# Mutations in a minibinder against molluscan tektin

The target is tektin from Mollusca, possibly a single domain of it.

Target sequence: MWCQFNTVNNSFNSRIRETTDTRNKMQAHLQKILQEIFDTEKSIDLLRKAIQKKEGPMKVAQTRLEERNYRVNVELCNDPAMKVLQREVTEIRESVKVLHDKLRNAEAALARLVKTRSTLENDINVKENSLQIDSKFCMGMRKSFPMEPNIGPIFQMPLDI

Starting binder sequence: SPFALLMKAMDEIKDADPKDYEKILEELKQELKDAGADDDDIDFIMDIAENYIDNLDIKDVLQ

This is the structural model for those sequences.
């Protein structure tokens, strides 16, 4: 009976539309994740370069502090120049610590983003395989059970998401 | 969908004043709870949103 055929055919067409919508949304999400991976890699590079730029000034400040401490060991001296050197070393250490913390967080986030990319890629492949199976089954049913003459547009996957 | 909520929040952050970021993150977290996401999925999504903010800050400060 055409009623049972139409019920099954409409069920497949509805599932094809839903699967296509889900696949298209996942593709859009994948593109945003890929952009975020790129931005995170760029941030990691910038953070590493910023840390490297702190190495020279840190070494110079530490050397000056050590040289002043060595001269003052005979008599303890807390003159203004010594306090400035101590503050400079502390400020550079704190700045480097902040940069290292940001770097560690960015590296952890990159690992999570890479896992998300892999999951989305696999899920997209599963949806594409489901579309191929459902489309092939639906076309086979149309050949076996002629439908109403008003045939809608042939299903075609969108290229832009 | 949790990813759809994330993408919406990232678009809002892109156009927002930095003083509004915390409000957007709080709204995202609540929307995820209302959508029925479990705590592990919420934490994962919130980490990605916070990383997006961190990348904007790093770009502005270090570049």
């Amino acid at each position: 009976m055409w009623c049972q055929f139409n019920t099954v055919n409409n069920s497949f067409n509805s599932r094809i539309r839903e699967t296509t919508d889900t696949r298209n949304k996942m593709q859009a999400h994948l593109q945003k994740i890929l952009q975020e991976i790129f931005d995170t890699e760029k941030s990691i590079d910038l953070l590493r370069k910023a840390i490297q730029k702190k190495e020279g000034p840190m070494k110079v400040a530490q050397t000056r502090l050590e040289e002043r401490n060595y001269r003052v060991n005979v008599e303890l001296c807390n003159d203004p120049a010594m306090k400035v050197l101590q503050r400079e070393v502390t400020e550079i250490r704190e700045s480097v610590k902040v940069l290292h913390d940001k770097l560690r967080n960015a590296e952890a986030a990159l690992a999570r983003l890479v896992k998300t990319r892999s999951t989305l890629e696999n899920d997209i492949n599963v949806k594409e395989n489901s579309l191929q199976i459902d489309s092939k089954f639906c076309m086979g049913m149309r050949k076996s059970f002629p439908m109403e003459p008003n045939i809608g547009p042939i299903f075609q996957m969108p290229l832009d998401i | 969908s949790p990813f759809a909520l994330l993408m919406k929040a990232m678009d809002e952050i892109k156009d927002a004043d930095p003083k509004d970021y915390e409000k957007i993150l709080e709204e995202l977290k609540q929307e995820l709870k209302d959508a029925g996401a479990d705590d592990d999925d919420i934490d994962f999504i919130m980490d990605i949103a916070e990383n997006y903010i961190d990348n904007l800050d790093i770009k502005d400060v270090l570049q």

All structures and changes in binding described here are computed predictions, and none has been checked by measurement.

1. Incorporating A4→R in helix 1 and N51→H in helix 3 is predicted to reduce affinity sharply. In the starting binder, A4 only grazes target H29, whereas N51 hydrogen-bonds to target E36 and T40 and rests against A109. The variant has no reliable bound structure. Loss of the asparagine's hydrogen bonds is a plausible cause, but the two mutations cannot be separated here. The starting design remains the current lead.

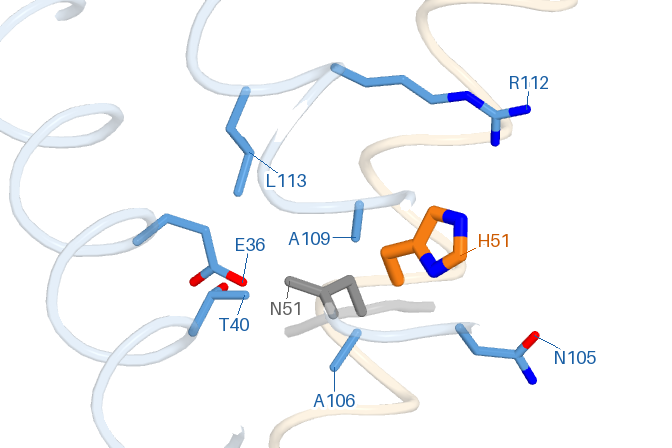
N51→H is shown near target E36, T40 and A109, with the old side chain in gray, the new one in orange and target residues in blue. These views use one predicted model apiece and draw its polar contacts as dashes; the text goes by what most predictions agree on, which may be fewer bonds.

2. The binder carrying N51→F is predicted to fall far short of the current lead in binding the target. No dependable pose emerges. A phenyl ring cannot reproduce the amide's hydrogen bonds to target E36 and T40, and it may be too bulky for the space beside target A109. N51 stays.

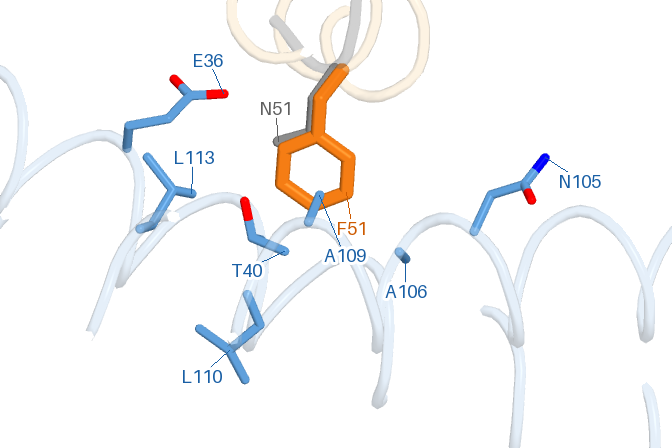
N51→F is overlaid on the earlier pose, near target E36, T40 and A109.

3. After Q63→H, the binder is predicted to bind much more loosely. Q63, the binder's last residue, lies just beyond helix 3 and leans on target L46. Histidine replaces its flexible amide with a rigid ring, and the variant cannot be placed with confidence. So modest a contact does not readily explain so large a loss. Q63 is retained.

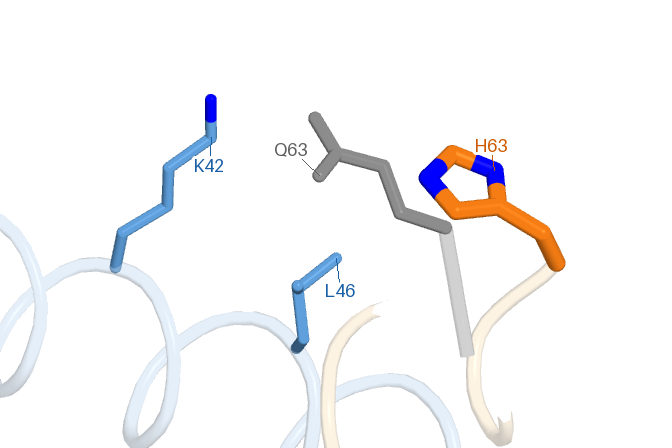
Q63→H is overlaid on the earlier pose, beside target K42 and L46.

4. Introducing Y52→S and I58→E, both in helix 3, is expected to lower affinity greatly. In the current lead, Y52 lies against target E36, and I58 nestles among target S43, L46 and L47. Serine removes an aromatic surface, while glutamate would bring a charge to a largely nonpolar patch, where shedding water is costly. Either could explain why no convincing complex forms, and neither is kept.

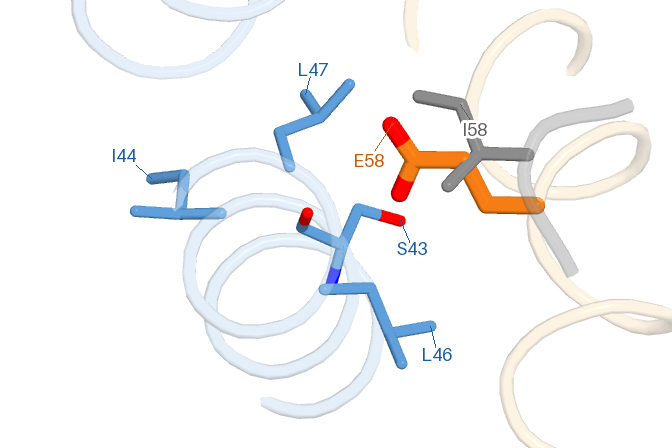
I58→E is superimposed on the earlier pose, facing target S43, L46 and L47.

5. With I48→K in helix 3, the binder underperforms the current lead in predicted binding. I48 makes a nonpolar contact with target L113, and the lysine variant has no well-defined pose. A long, positively charged side chain may be a poor match for that leucine and for nearby target R112. The mutation is dropped.

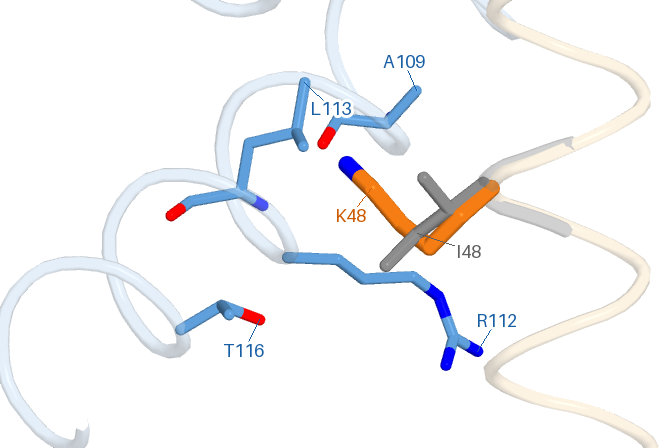
I48→K is superimposed on the earlier pose, near target R112, L113 and T116.

6. After N51→T, the binder is expected to bind more loosely. Threonine is polar but shorter, and it only brushes target E36, T40, A109 and L113, apparently lacking the reach for asparagine's hydrogen bonds. The binder shifts, bringing its I48 against target I33 and its N55 against target D39. Meanwhile binder M7 leaves target H29, binder F44 leaves target R112, and the salt bridge from binder D11 to target K32 breaks. The current lead stands.

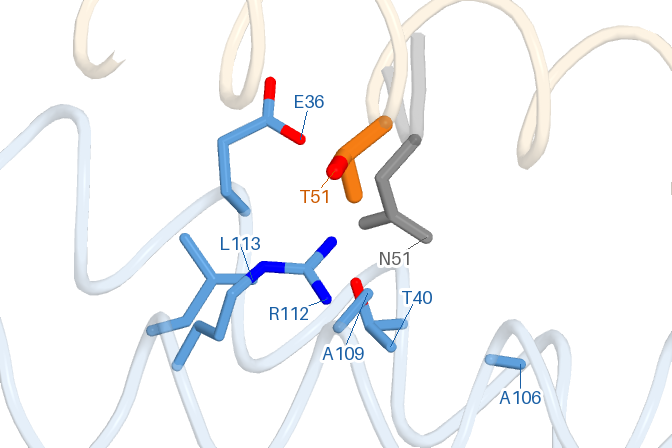
N51→T is shown with target E36, T40, A109 and L113.

7. Incorporating N55→Q and L62→V in helix 3 is predicted to cut affinity severely. N55 hydrogen-bonds to target E36, T40 and S43, and L62 covers target L46, L47 and A50. Both mutations preserve chemical character, yet the variant finds no trustworthy pose. The longer glutamine may overshoot its partners, or the shorter valine may fail to fill the nonpolar patch. Both are discarded.

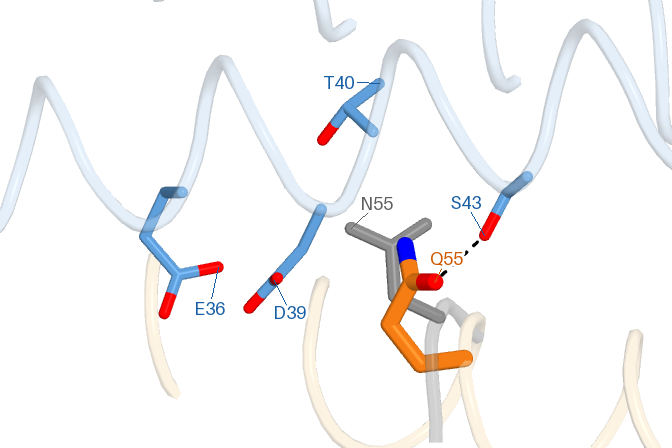
N55→Q is shown with target E36, D39, T40 and S43.

8. The variant carrying L62→G is computed to bind far less well than the current lead. Glycine has no side chain to lay against target L46, L47 and A50, and its flexibility tends to fray helix ends. With no reliable model of the complex, either effect remains a possible cause. L62 stays.

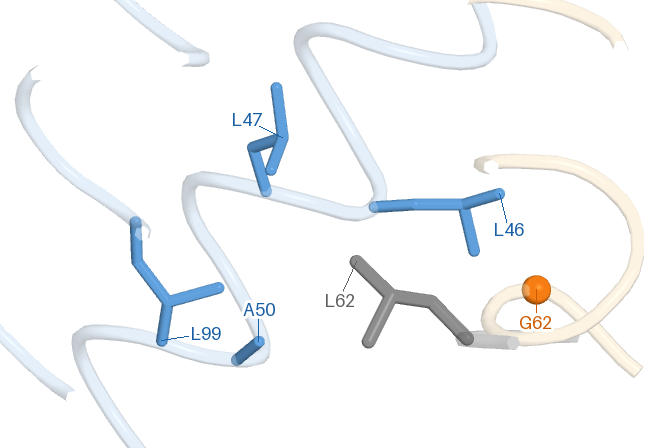
L62→G is overlaid on the earlier pose, opposite target L46, L47, A50 and L99.

9. After N55→S, predicted binding is much weaker. The bound arrangement becomes uncertain. Serine can form hydrogen bonds, but its short hydroxyl side chain probably cannot span target E36, T40 and S43 as the amide does. Polarity alone seems insufficient here, and N55 is retained.

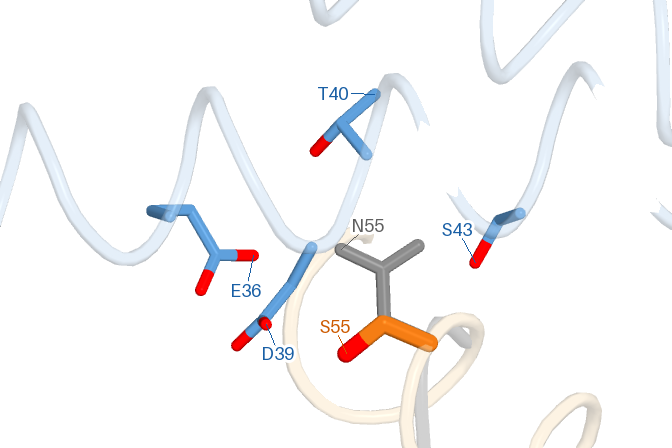
N55→S is overlaid on the earlier pose, near target E36, T40 and S43.

10. Introducing D11→H in helix 1 is expected to reduce affinity. D11 forms a salt bridge with target K32, whereas histidine, which is mostly uncharged, makes no lasting contact with the target. Binder M7 also loses touch with target H29, suggesting that the charge pair helps hold helix 1 in place in this pose. The current lead is unchanged.

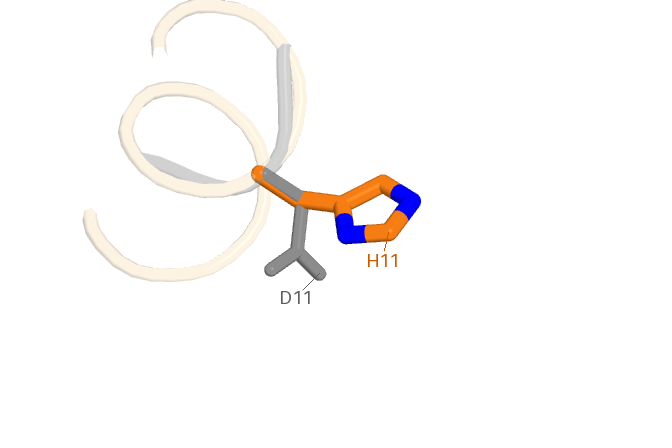
D11→H is shown with the old binder laid onto the new pose and no target residue near enough to be drawn.

11. The binder bearing L62→P trails the current lead by a wide margin in predicted binding. It yields no credible bound structure. Proline lacks the backbone NH that a helix uses for hydrogen bonding, and its compact ring is unlikely to cover target L46, L47 and A50 as leucine does. The mutation is set aside.

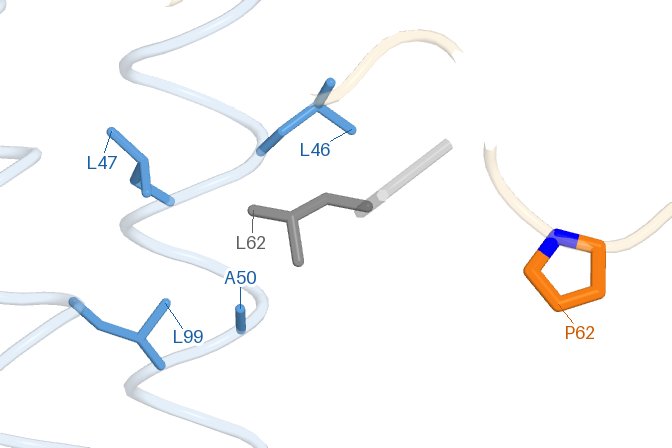
L62→P is superimposed on the earlier pose, opposite target L46, L47 and A50.

12. After D47→Q in helix 3, the binder is predicted to bind tighter. D47 forms a salt bridge with target R112; the longer, neutral glutamine instead lies against target L113 and hydrogen-bonds to T116. The binder shifts, so that its F3 meets target A28, its F44 meets target H29, and its D41 pairs with target K25. In exchange, binder M7 leaves target H29 and K32, and binder D11 loses its bridge to K32. The gain may owe as much to this new seating as to the glutamine's own contacts. This variant becomes the current lead.

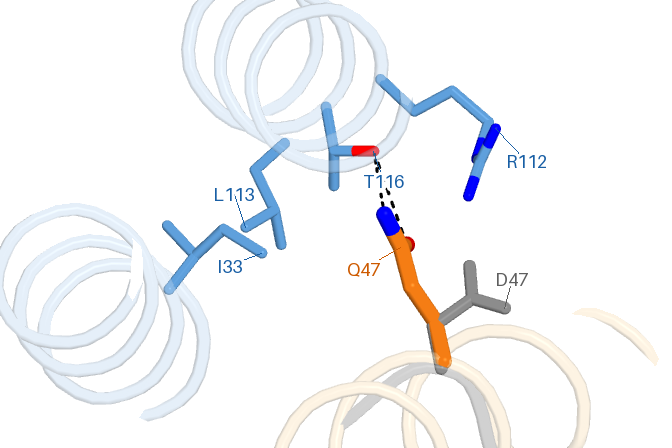
D47→Q is shown near target R112, L113 and T116, with the old binder laid onto the new pose.

13. Incorporating I48→S is predicted to boost affinity. In the shifted pose, I48 sits against target K32, I33 and E36, largely charged surroundings for a hydrocarbon side chain. Serine offers a hydrogen bond to E36, which probably suits this spot better. The improvement comes even though binder N51 loses its own hydrogen bond to target E36 and binder F44 parts from target T116. S48 joins Q47 in the current lead.

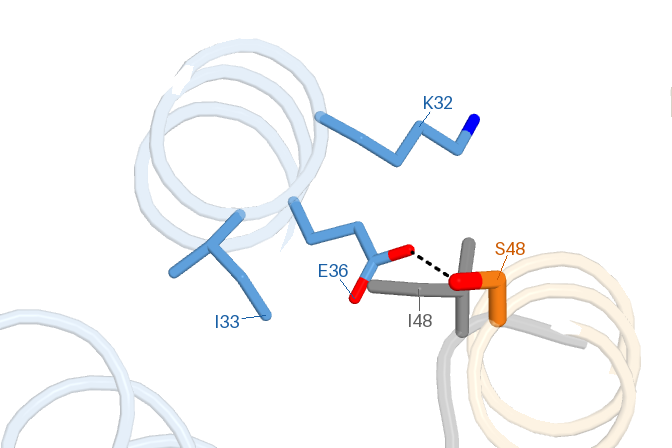
I48→S is shown with target K32, I33 and E36.

14. Carrying F3→E in helix 1, the binder is expected to underperform the current lead. The ring of F3 spreads over target A28, H29 and K32, while glutamate only skims K32 and forms no salt bridge despite its opposite charge. Nonpolar contact appears to be lost with little in return, and F3 stays.

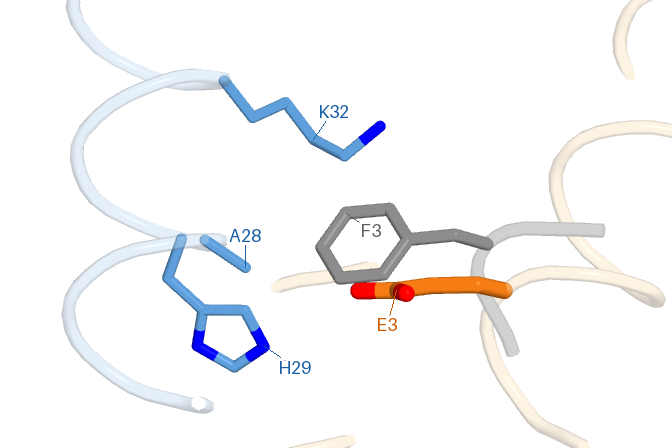
F3→E is shown with target A28, H29 and K32.

15. After Q47→W, the binder is expected to bind far more loosely. In the current lead, Q47 makes only glancing contact with target R112, so lost contacts hardly account for the result. The variant has no dependable pose, but the large, rigid indole may keep helix 3 from settling against the target. Q47 is retained.

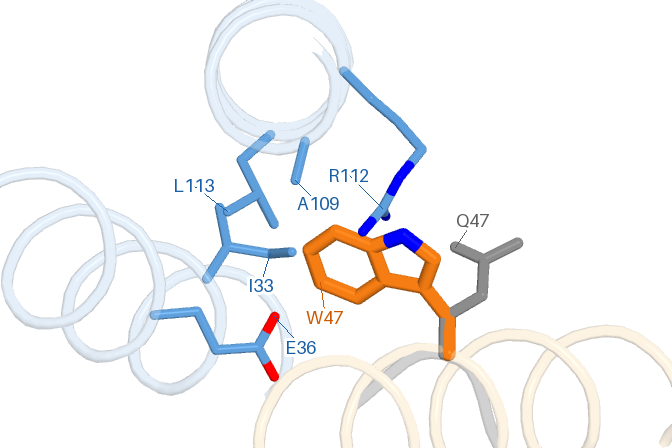
Q47→W is overlaid on the earlier pose, among target I33, E36, A109, R112 and L113.

16. Introducing M10→E in helix 1 and I45→Y in helix 3 is predicted to raise affinity. M10 scarcely reaches target K32, whereas E10 forms a salt bridge with it. I45 has no persistent target contact, whereas Y45 both rests against target H29 and hydrogen-bonds to it. Each new side chain complements its neighbor on the target, although their separate contributions are unknown. Both pass into the current lead.

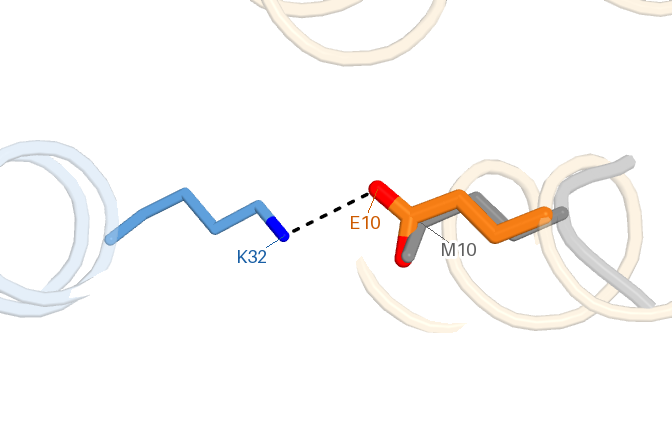
M10→E is shown beside target K32.

17. The binder carrying F3→M and M7→Q, both in helix 1, roughly matches the current lead in predicted binding. F3 lies against target K32, and methionine contacts target A28 instead. Position 7 has no sustained target contact with either side chain. One nonpolar contact may simply stand in for another, and neither mutation is carried forward.

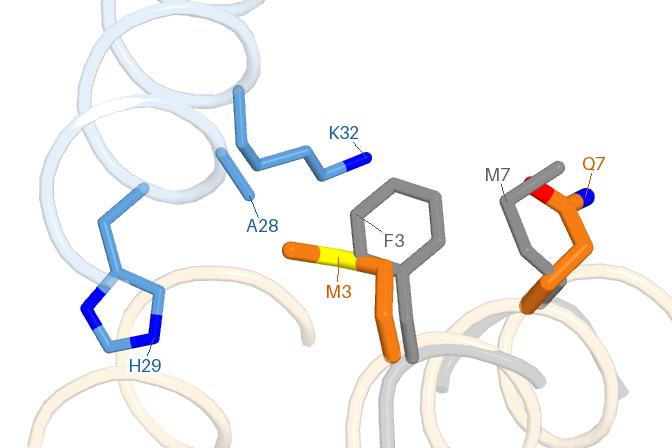
F3→M and M7→Q are shown with target A28, H29 and K32.

18. After D41→N and L62→M, toward opposite ends of helix 3, binding is computed to be far weaker. D41 lies against target K25 and forms a salt bridge with it, while the neutral asparagine keeps no stable contact. L62 touches target L46 and L47, whereas methionine touches L46 and A50. The pose moves, and binder Y45 no longer rests on target H29. The lost charge pair is a plausible cause, but the change at position 62 may contribute as well. Neither is adopted.

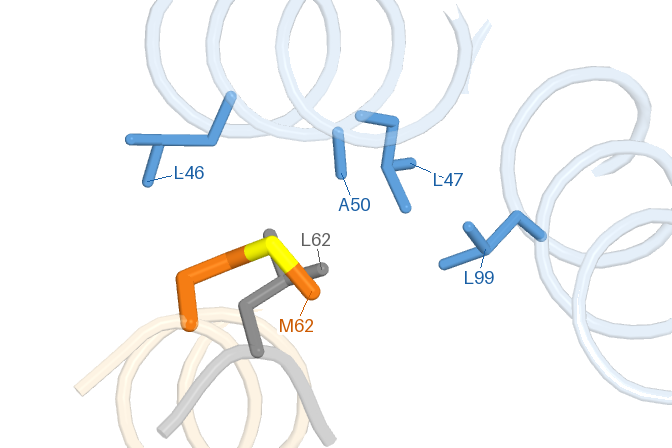
L62→M is shown with target L46, L47, A50 and L99.

The best design overall is variant 16, which combines M10→E, I45→Y, D47→Q and I48→S. It is predicted to bind far better than the starting design, and its interface is modelled with confidence.

Final binder sequence: SPFALLMKAEDEIKDADPKDYEKILEELKQELKDAGADDDDIDFYMQSAENYIDNLDIKDVLQ

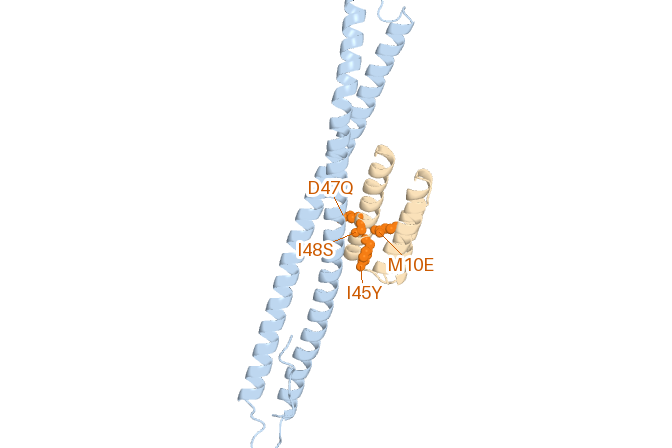
The whole final complex is shown with the target in pale blue, the binder in pale orange and the side chains that differ from the start as orange spheres.

Against this tektin, the predictions favor a binder whose helix 3 matches the changing chemistry of the target surface. In the polar middle they favor compact hydrogen-bonding side chains: S48 for target E36, N51 for target T40, and N55 for target T40 and S43. Toward the binder's C terminus they favor aliphatic ones, with I58 against target S43 and L47, and L62 against target L46 and L47. Alongside, binder D57 pairs with target K102, which binder V61 also touches.

At the other end, the preferred design meets target K25 and K32 with the acidic D41 and E10. It sets the aromatic F44 against target H29, K32 and I33, and Y45 against H29, while binder F3 and L6 give target K32 nonpolar cover. Methionine appears tolerable at binder position 3, and glutamine is preferred to aspartate at 47.

The predictions disfavor replacing binder N51 or N55, even with another polar residue, and every variant that alters L62 fares much worse. They also argue against glutamate at binder position 3, tryptophan at 47, lysine at 48 and histidine at 63. Placing a charge at 58 and removing the one at 41 both look unfavorable, although each is tested only alongside another mutation.